The surface this binder covers is mostly helical, a stretch of alanines and leucines with a histidine among them and charged side chains around them. It belongs to a TetR family transcriptional regulator from Pseudonocardiaceae, and a 70-residue minibinder meets it with two helices and the loop between them.

Target sequence: MTSPSRREQILAAAAELFAQHGFHGVGIDDIGAAVGVSGPALYRHFRNKDAILGEMLTGISQKLLDGGTARASAAATPADALSELVAFHTDFALGNPALITVQERNLANLRDEDRRQVRALQRRYVEVWVRAIRDAVPGVSEERARACAHAVFGLINSTPHTRYLDRAELTGLLADLALGALHAAR

Starting binder sequence: QTLREAFDDALDAFAKFIREQDEDDEEDQAFLLQGQKRFGFEAARYAVASGGREALLQLLRDFVELAESR

Computed backbone of the complex, before any changes:
């Protein structure tokens, strides 16, 4: 068991603040206050909030790509690969609602080099899904498979709106809906 | 128009948009997100919980019109 590093604590606090107040509505001093460090101490980890956003969004894009690739590669059948991807992405989205919100709203706020890197990682992650969909759903075109992957991301990335379902029930519901939508696309 | 035909039309319109989009254009990125949501949570929600088949048909038709205007 490991505690999050100071750098990870800063990223988590920044994600919450950016999700709540927007990127431009959060100053670096606000982030420092949230984690209990001074501005100068925070500066030792990140030069500015643009660097925070860059590492945040690059980091989640890389985690999704690596985790999705690993699950798809380890699966015994195409249907299992697709089911594992849906479960993986659902678990990520439900566990990280602030990061999903920041990702949806802040690609334009990234520095050019970070935005280019994030988009490249996102494209690769989509292609993991495209391969899994096409293997599991014979006859679907590459272009429809790509549209389906984006549609499933929209389904899964929706923040839960009800308080009367626990996370396990919501995960199951979202997975059932995502798999149904993928099969409907055939 | 059947529900299946409306779904296929909307999915094809979305696929065409994804192929042709400008990743650096903020309006295209906003529309990409809108498309993800219309196919994703909103379409499933309408089909299952609130308006059923008729609501889903209208949502898909509206999406095709919006996508074609891009």
């Amino acid at each position: 068991m490991t505690s999050p590093s100071r750098r990870e604590q800063i990223l988590a606090a920044a994600a919450e603040l950016f999700a709540q107040h927007g990127f431009h509505g959060v100053g670096i001093d606000d982030i420092g206050a949230a984690v209990g460090v001074s501005g100068p101490a925070l500066y030792r980890h990140f030069r500015n909030k643009d660097a925070i956003l860059g590492e945040m969004l690059t980091g989640i894009s890389q985690k999704l790509l690596d985790g999705g690739t690993a699950r798809a590669s380890a699966a015994a059948t195409p249907a299992d690969a697709l089911s594992e991807l849906v479960a993986f992405h659902t678990d990520f989205a439900l566990g990280n609602p602030a990061l999903i919100t920041v990702q949806e709203r802040n690609l334009a706020n990234l520095r050019d080099e970070d935005r280019r890197q994030v988009r490249a990682l996102q494209r690769r992650y989509v292609e993991v899904w495209v391969r899994a969909i096409r293997d599991a759903v014979p006859g679907v075109s590459e272009e429809r498979a790509r549209a389906c992957a984006h549609a499933v991301f929209g389904l899964i990335n929706s923040t839960p709106h009800t308080r009367y379902l626990d996370r396990a029930e919501l995960t199951g519901l979202l997975a059932d809906l995502a798999l149904g939508a993928l099969h409907a696309a055939r | 128009q059947t529900l299946r035909e409306a779904f296929d039309d909307a999915l094809d319109a979305f696929a065409k948009f994804i192929r042709e989009q400008d990743e650096d254009d903020e309006e295209d990125q906003a529309f990409l997100l809108q498309g993800q949501k219309r196919f994703g949570f909103e379409a499933a929600r309408y089909a299952v919980a609130s308006g059923g088949r008729e609501a889903l048909l209208q949502l898909l038709r509206d999406f095709v019109e919006l996508a074609e205007s891009r």

Structures here are computed rather than measured, and each binding outcome is a prediction from the modelled interface. Every mutant is made from the template, meaning the best design so far, and compared with it. Substitutions are always in the binder, and target residues are identified as such.

Q: Is predicted binding to the target preserved in the F14L mutant?

A: Yes, F14L essentially preserves it. In the binder's first helix, F14 rests against target A147 and H150, while the smaller leucine reaches only the alanine. The ring's contact with the histidine therefore seems dispensable. The starting design remains the template.

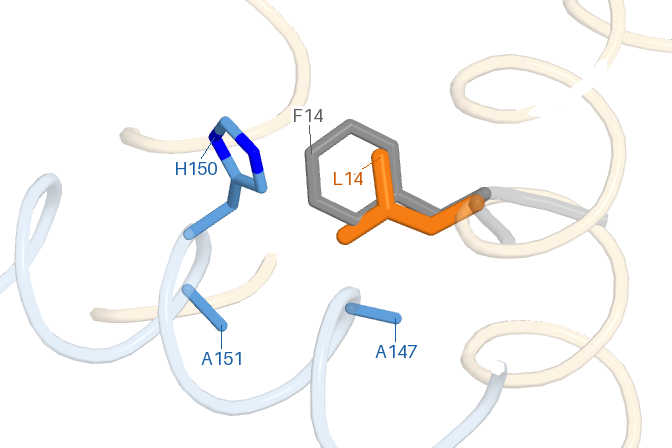
F14L beside target A147, H150 and A151, with the old side chain in gray, the new one in orange and target residues in blue. In every panel, a dashed line is a polar contact in that particular model; the text goes by what most predictions agree on, which may be fewer bonds.

Q: What is the predicted binding consequence of D8T, L32Y and F41V together?

A: Decline. In the template, D8 in the first helix forms a salt bridge with target R144. In the second helix, L32 meets target H150, and F41 lies across target L155, S158 and H161. The mutant cannot be placed reliably on the target, so its contacts are unknown. Lost charge, added bulk or reduced hydrophobic coverage could each contribute, and none of the substitutions is kept.

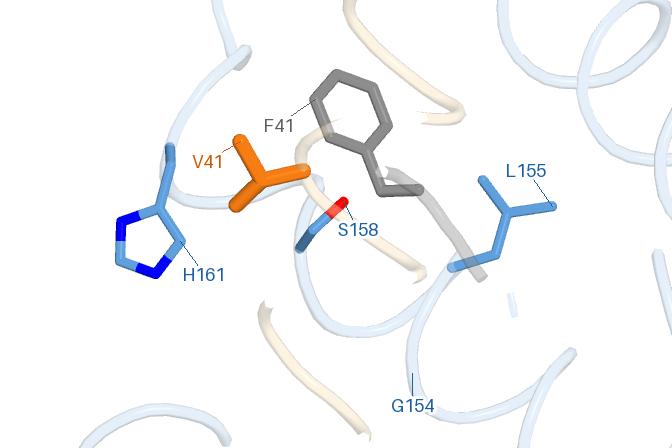
F41V with target G154, L155, S158 and H161.

Q: Is the I18Y mutant expected to hold onto the target as well as the template does?

A: No, I18Y is predicted to hold on less well. I18, in the first helix, nestles against target R146, A147 and H150. A long aromatic side chain with a polar tip may fit that space poorly, although the mutant yields no dependable bound arrangement to confirm this. Isoleucine stays.

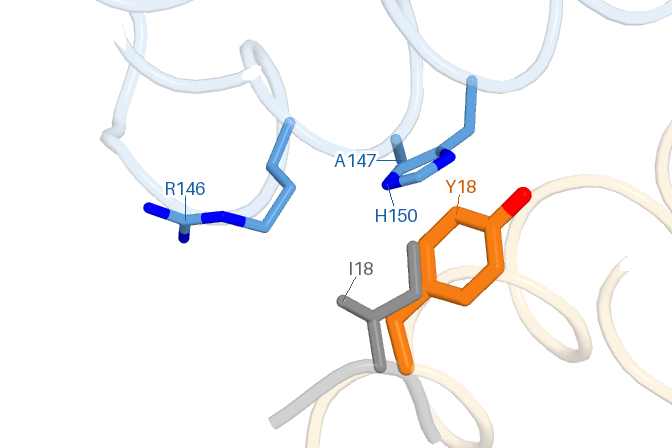
I18Y next to target R146, A147 and H150.

Q: Does the mutant carrying F7Y, Q34E and Q36S preserve predicted binding?

A: It is preserved and improved. In the first helix, F7 touches target A184 and A185, while Y7 touches only the former in this model. In the second helix, position 34 makes no lasting target contact as either residue. S36 stays against target H150 but hydrogen-bonds to its backbone, replacing the glutamine's bond to that residue, and neighboring binder K37 gains contact with target G154.

The short serine may let the helix settle closer, though the gain cannot be assigned to any one substitution. All three pass into the new template.

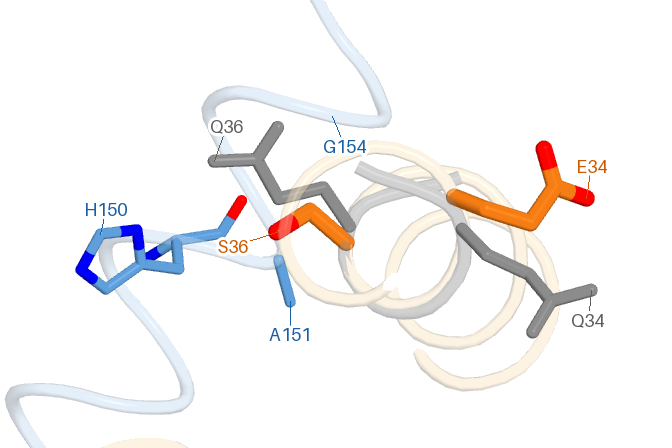
Q36S and Q34E, shown with target H150, A151 and G154.

Q: What word describes the predicted effect of E23D, D24A and V48L on binding?

A: Decline, and a large one. In the binder's loop, E23 forms a salt bridge with target R123, leans on target R119 and hydrogen-bonds to the latter through its own backbone. D24 only grazes target R119, as V48 in the second helix does target L177. The shorter aspartate at 23 might fall short of its partner, but the mutant's placement is uncertain and the other substitutions may matter too. The template is unchanged.

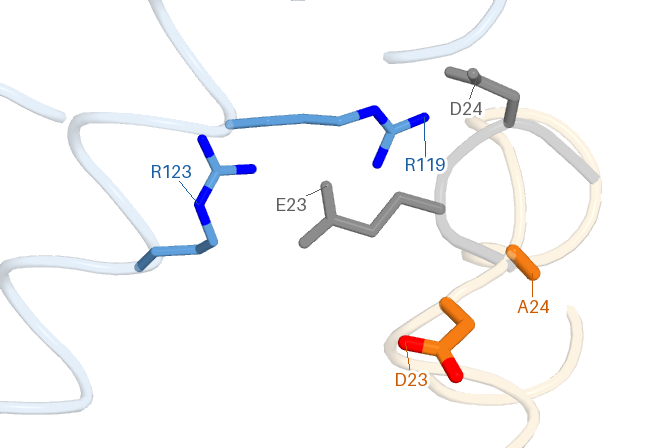
E23D and D24A near target R119 and R123, with the mutant laid onto the template's pose.

Q: With D8E, E26V and K37N, is the binder predicted to hold on as well as before?

A: No, this mutant is predicted to hold on far less well. The template pairs D8 with target R144. From the second helix, E26 touches target A108, and K37 forms a salt bridge with target E104 while lying against target G154. Disturbed charge pairing is a plausible cause, but there is no trustworthy model of the new contacts. These substitutions are dropped.

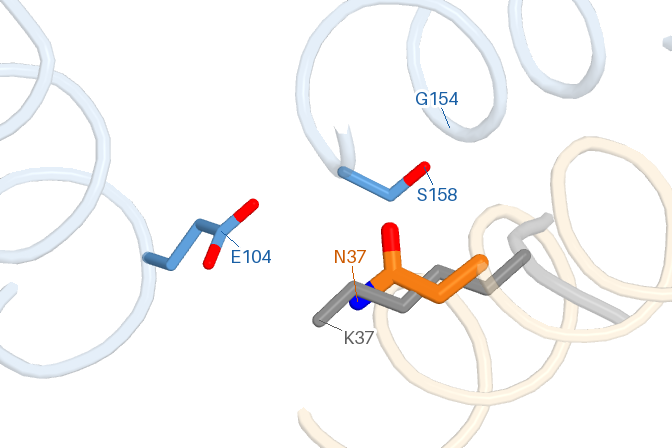
K37N with target E104, G154 and S158.

Q: Is predicted binding preserved when D8Y is the only substitution?

A: No, D8Y reduces it. The aspartate's salt bridge with target R144 gives way to a tyrosine spread against target R144, A185 and R186. Binder R4 also loses its hydrogen bond to the backbone of target A184. Broader coverage apparently does not repay the loss of these polar interactions, and the template keeps D8.

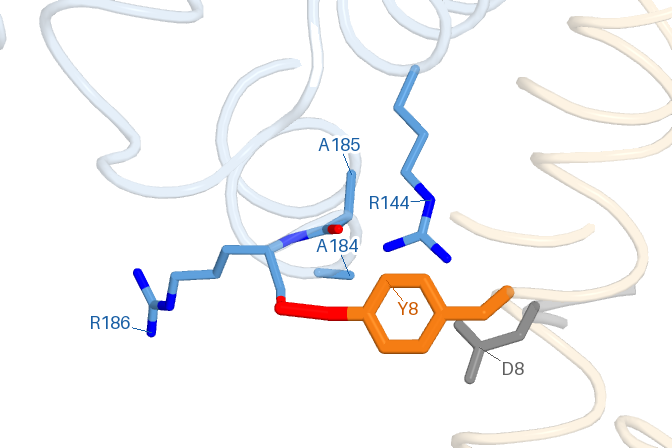
D8Y among target R144, A184, A185 and R186.

Q: What do Q21R, A43S and R53D do to predicted binding?

A: Improvement, by a wide margin. Loop positions 21 and 53 have no persistent contact with the target before or after, and position 43 in the second helix just brushes target A181 as either alanine or serine. The contacts do not explain the gain or show which substitution produces it. This mutant becomes the template.

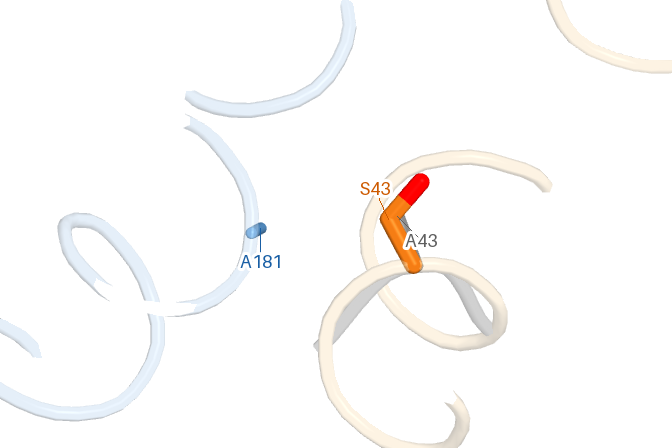
A43S beside target A181.

Q: Is the E42L mutant expected to hold the target as well as the template does?

A: Yes, and E42L is predicted to hold it far better. Neither glutamate nor leucine at this second-helix position steadily touches the target, so the contacts again offer no explanation. Leucine favors helices and removes a negative charge, which might help the binder's fold or overall electrostatics. E42L is carried forward.

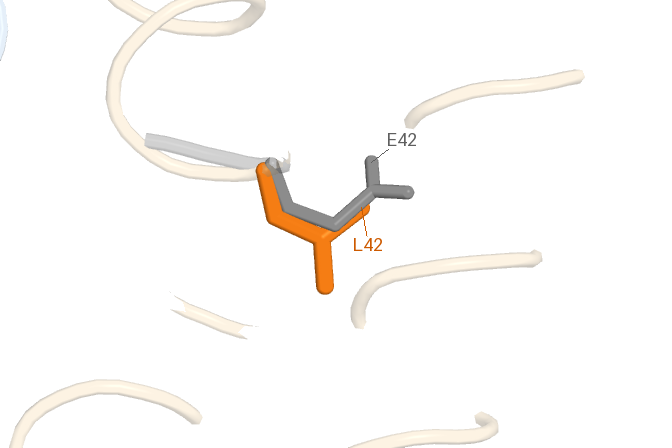
E42L on the binder, with no target residue close enough to be drawn.

Q: Is predicted binding preserved in the mutant with I18R, E23I and G40S?

A: No, it is greatly reduced. R18 touches and hydrogen-bonds to target H150 but gives up the isoleucine's contacts with target R146 and A147. I23 rests on target R119, without the earlier backbone hydrogen bond or the salt bridge to target R123. In the second helix, G40 only skims target A151 and L155, whereas S40 presses against both and target G154, and bonds to the leucine's backbone.

Elsewhere, binder L11 gains contact with target C148, but Y7 loses target A185, L32 loses target H150, and S36 loses its bond to that histidine's backbone. The new interactions seem to come at the expense of the wider fit, with no single substitution shown to be responsible. None is kept.

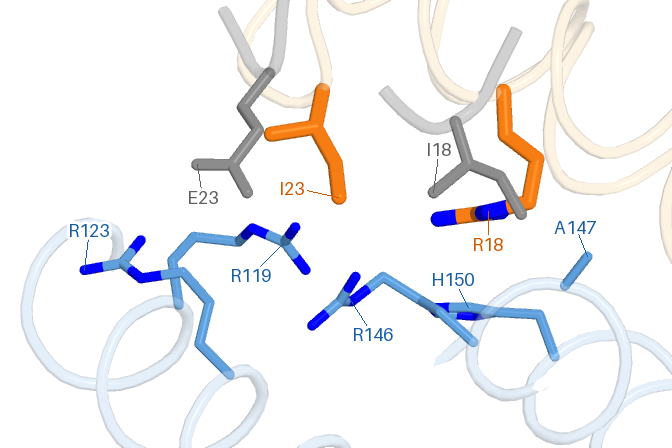
I18R and E23I with target R119, R123, R146, A147 and H150.

Q: Which verdict sums up the predicted binding consequence of L11E?

A: Decline. L11, in the first helix, lies against target R144 and A185. Glutamate stays against the arginine and adds a salt bridge to it, but leaves the alanine. Binder R4 also no longer sits near the like charge of target R144. These charge effects sound favorable, yet binder D8 and D12 already pair with that arginine in the template, so hydrophobic contact is probably worth more here than another acid. L11 stays.

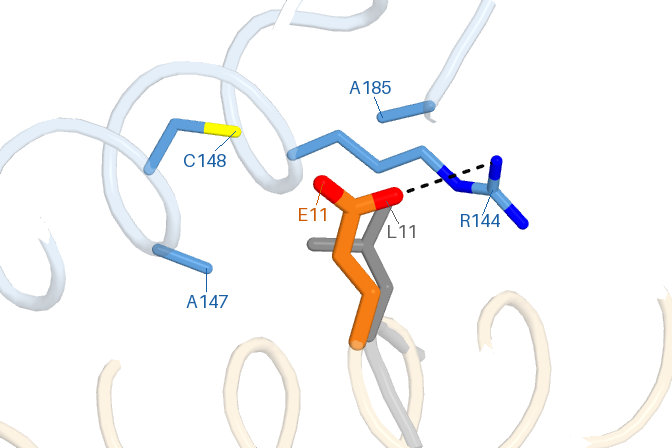
L11E beside target R144, A147, C148 and A185.

Q: Is the K37S mutant predicted to hold onto the target as well as before?

A: Yes, K37S is expected to hold about as well. Serine gives up the lysine's salt bridge with target E104, keeps contact with target G154 and hydrogen-bonds to target S158. Binder Y7 also gains a hydrogen bond to the backbone of target A185. The gains may offset the loss, or the salt bridge may contribute little. The template retains K37.

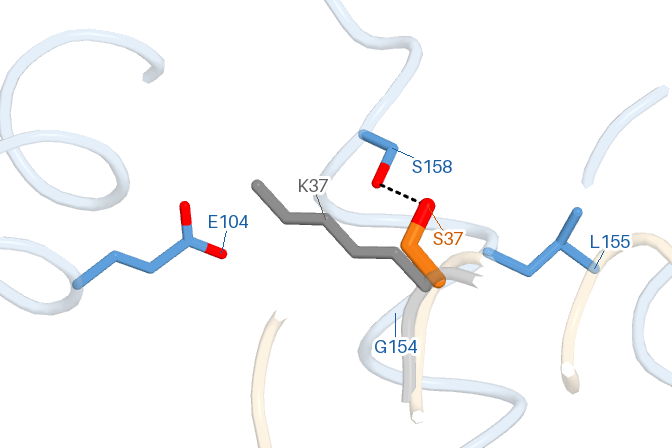
K37S with target E104, G154, L155 and S158.

Q: Does the Y7V mutant preserve predicted binding?

A: No, Y7V reduces it. In the current template the tyrosine covers target A184 and A185, while valine scarcely reaches the first of them. Binder L11 also loses target A185, and R4 is no longer close to target R144. Alanines protrude very little, so the binder probably needs a large side chain to span the gap. Y7 is retained.

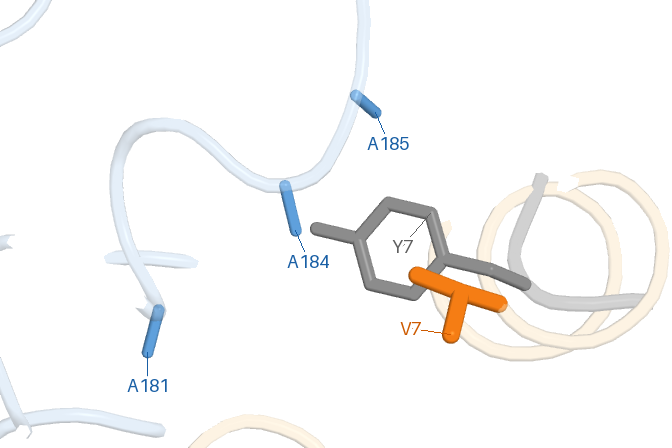
Y7V near target A181, A184 and A185.

Q: How does predicted binding respond to Y7E, D8W and A47Y?

A: Decline, and a steep one. E7 has no stable hold on the target, leaving the alanines that tyrosine covers. W8 lies against target R144, A185 and R186 but cannot form a salt bridge. In the second helix, Y47 extends the alanine's contact with target G180 to target D176 and L177. Binder R4 and L11 both part from target R144, and R4 loses its bond to the backbone of target A184.

The result agrees with the single substitutions at 7 and 8, but leaves the effect of A47Y itself unknown. The template stands.

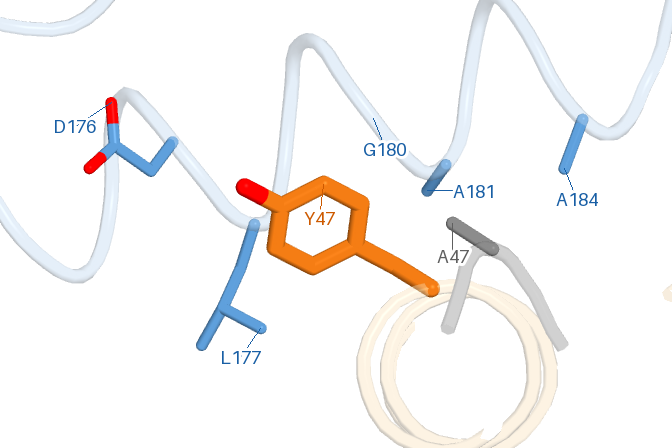
A47Y with target D176, L177, G180, A181 and A184.

Q: With R19G, D24A and Y46F, is the binder expected to hold on as well as the template?

A: Yes, this mutant is predicted to hold about as well. Glycine at 19, in the first helix, removes the arginine's contact and salt bridge with target E143. D24 forms a salt bridge with target R119 in this template, and alanine leaves only a glancing touch. In the second helix, F46 meets target A184 as tyrosine does. Binder R4 loses its bond to the backbone of target R186, along with its closeness to target R144. The lost salt bridges appear dispensable in this combination, although compensation is possible. The template does not change.

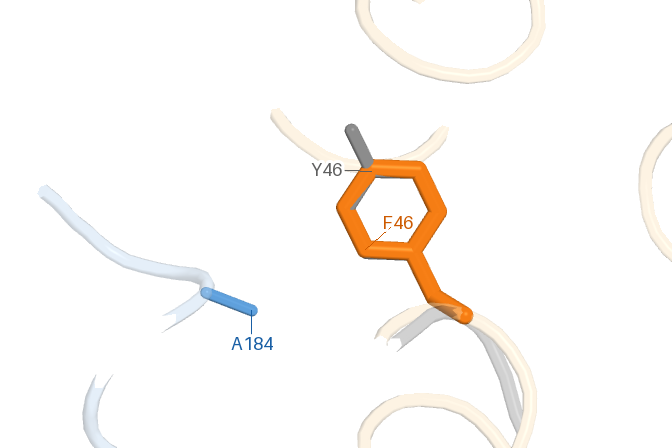
Y46F beside target A184.

The best design overall is the template reached with E42L, which also carries F7Y, Q21R, Q34E, Q36S, A43S and R53D. It is predicted to bind far better than the starting design, and its interface is modelled with confidence.

Final binder sequence: QTLREAYDDALDAFAKFIRERDEDDEEDQAFLLEGSKRFGFLSARYAVASGGDEALLQLLRDFVELAESR

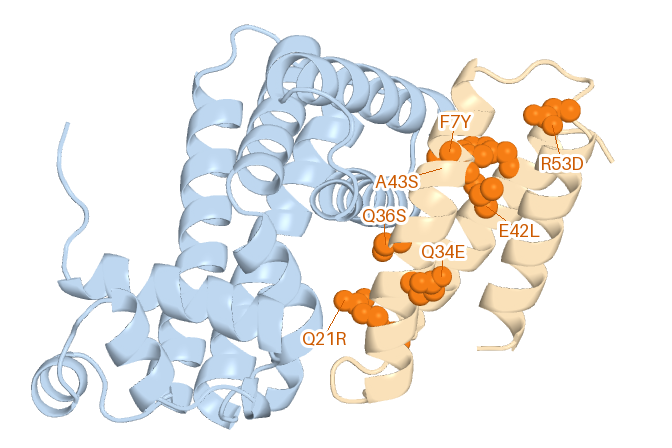
The whole final complex, with the target in pale blue, the binder in pale orange and side chains that differ from the start as orange spheres.

Along the binder's first helix, the predictions favor an aromatic ring at 7 over target A184 and A185, aspartate at 8 paired with target R144, leucine at 11, and isoleucine at 18 against target R146, A147 and H150. Position 14 accepts phenylalanine or leucine. Combined substitutions give less direct support to glutamate at 23 facing target R123, serine at 36 by the backbone of target H150, and phenylalanine at 41 over target L155. The salt bridges from 19, 24 and 37 look more negotiable.

The largest predicted gains come with little or no direct contact, from leucine at 42 and from Q21R, A43S and R53D as a set. Within the interface, the predictions favor keeping the existing fit, which means avoiding a small side chain at 7, an aromatic in place of the acid at 8, an acid at 11, or a bulkier replacement for isoleucine at 18.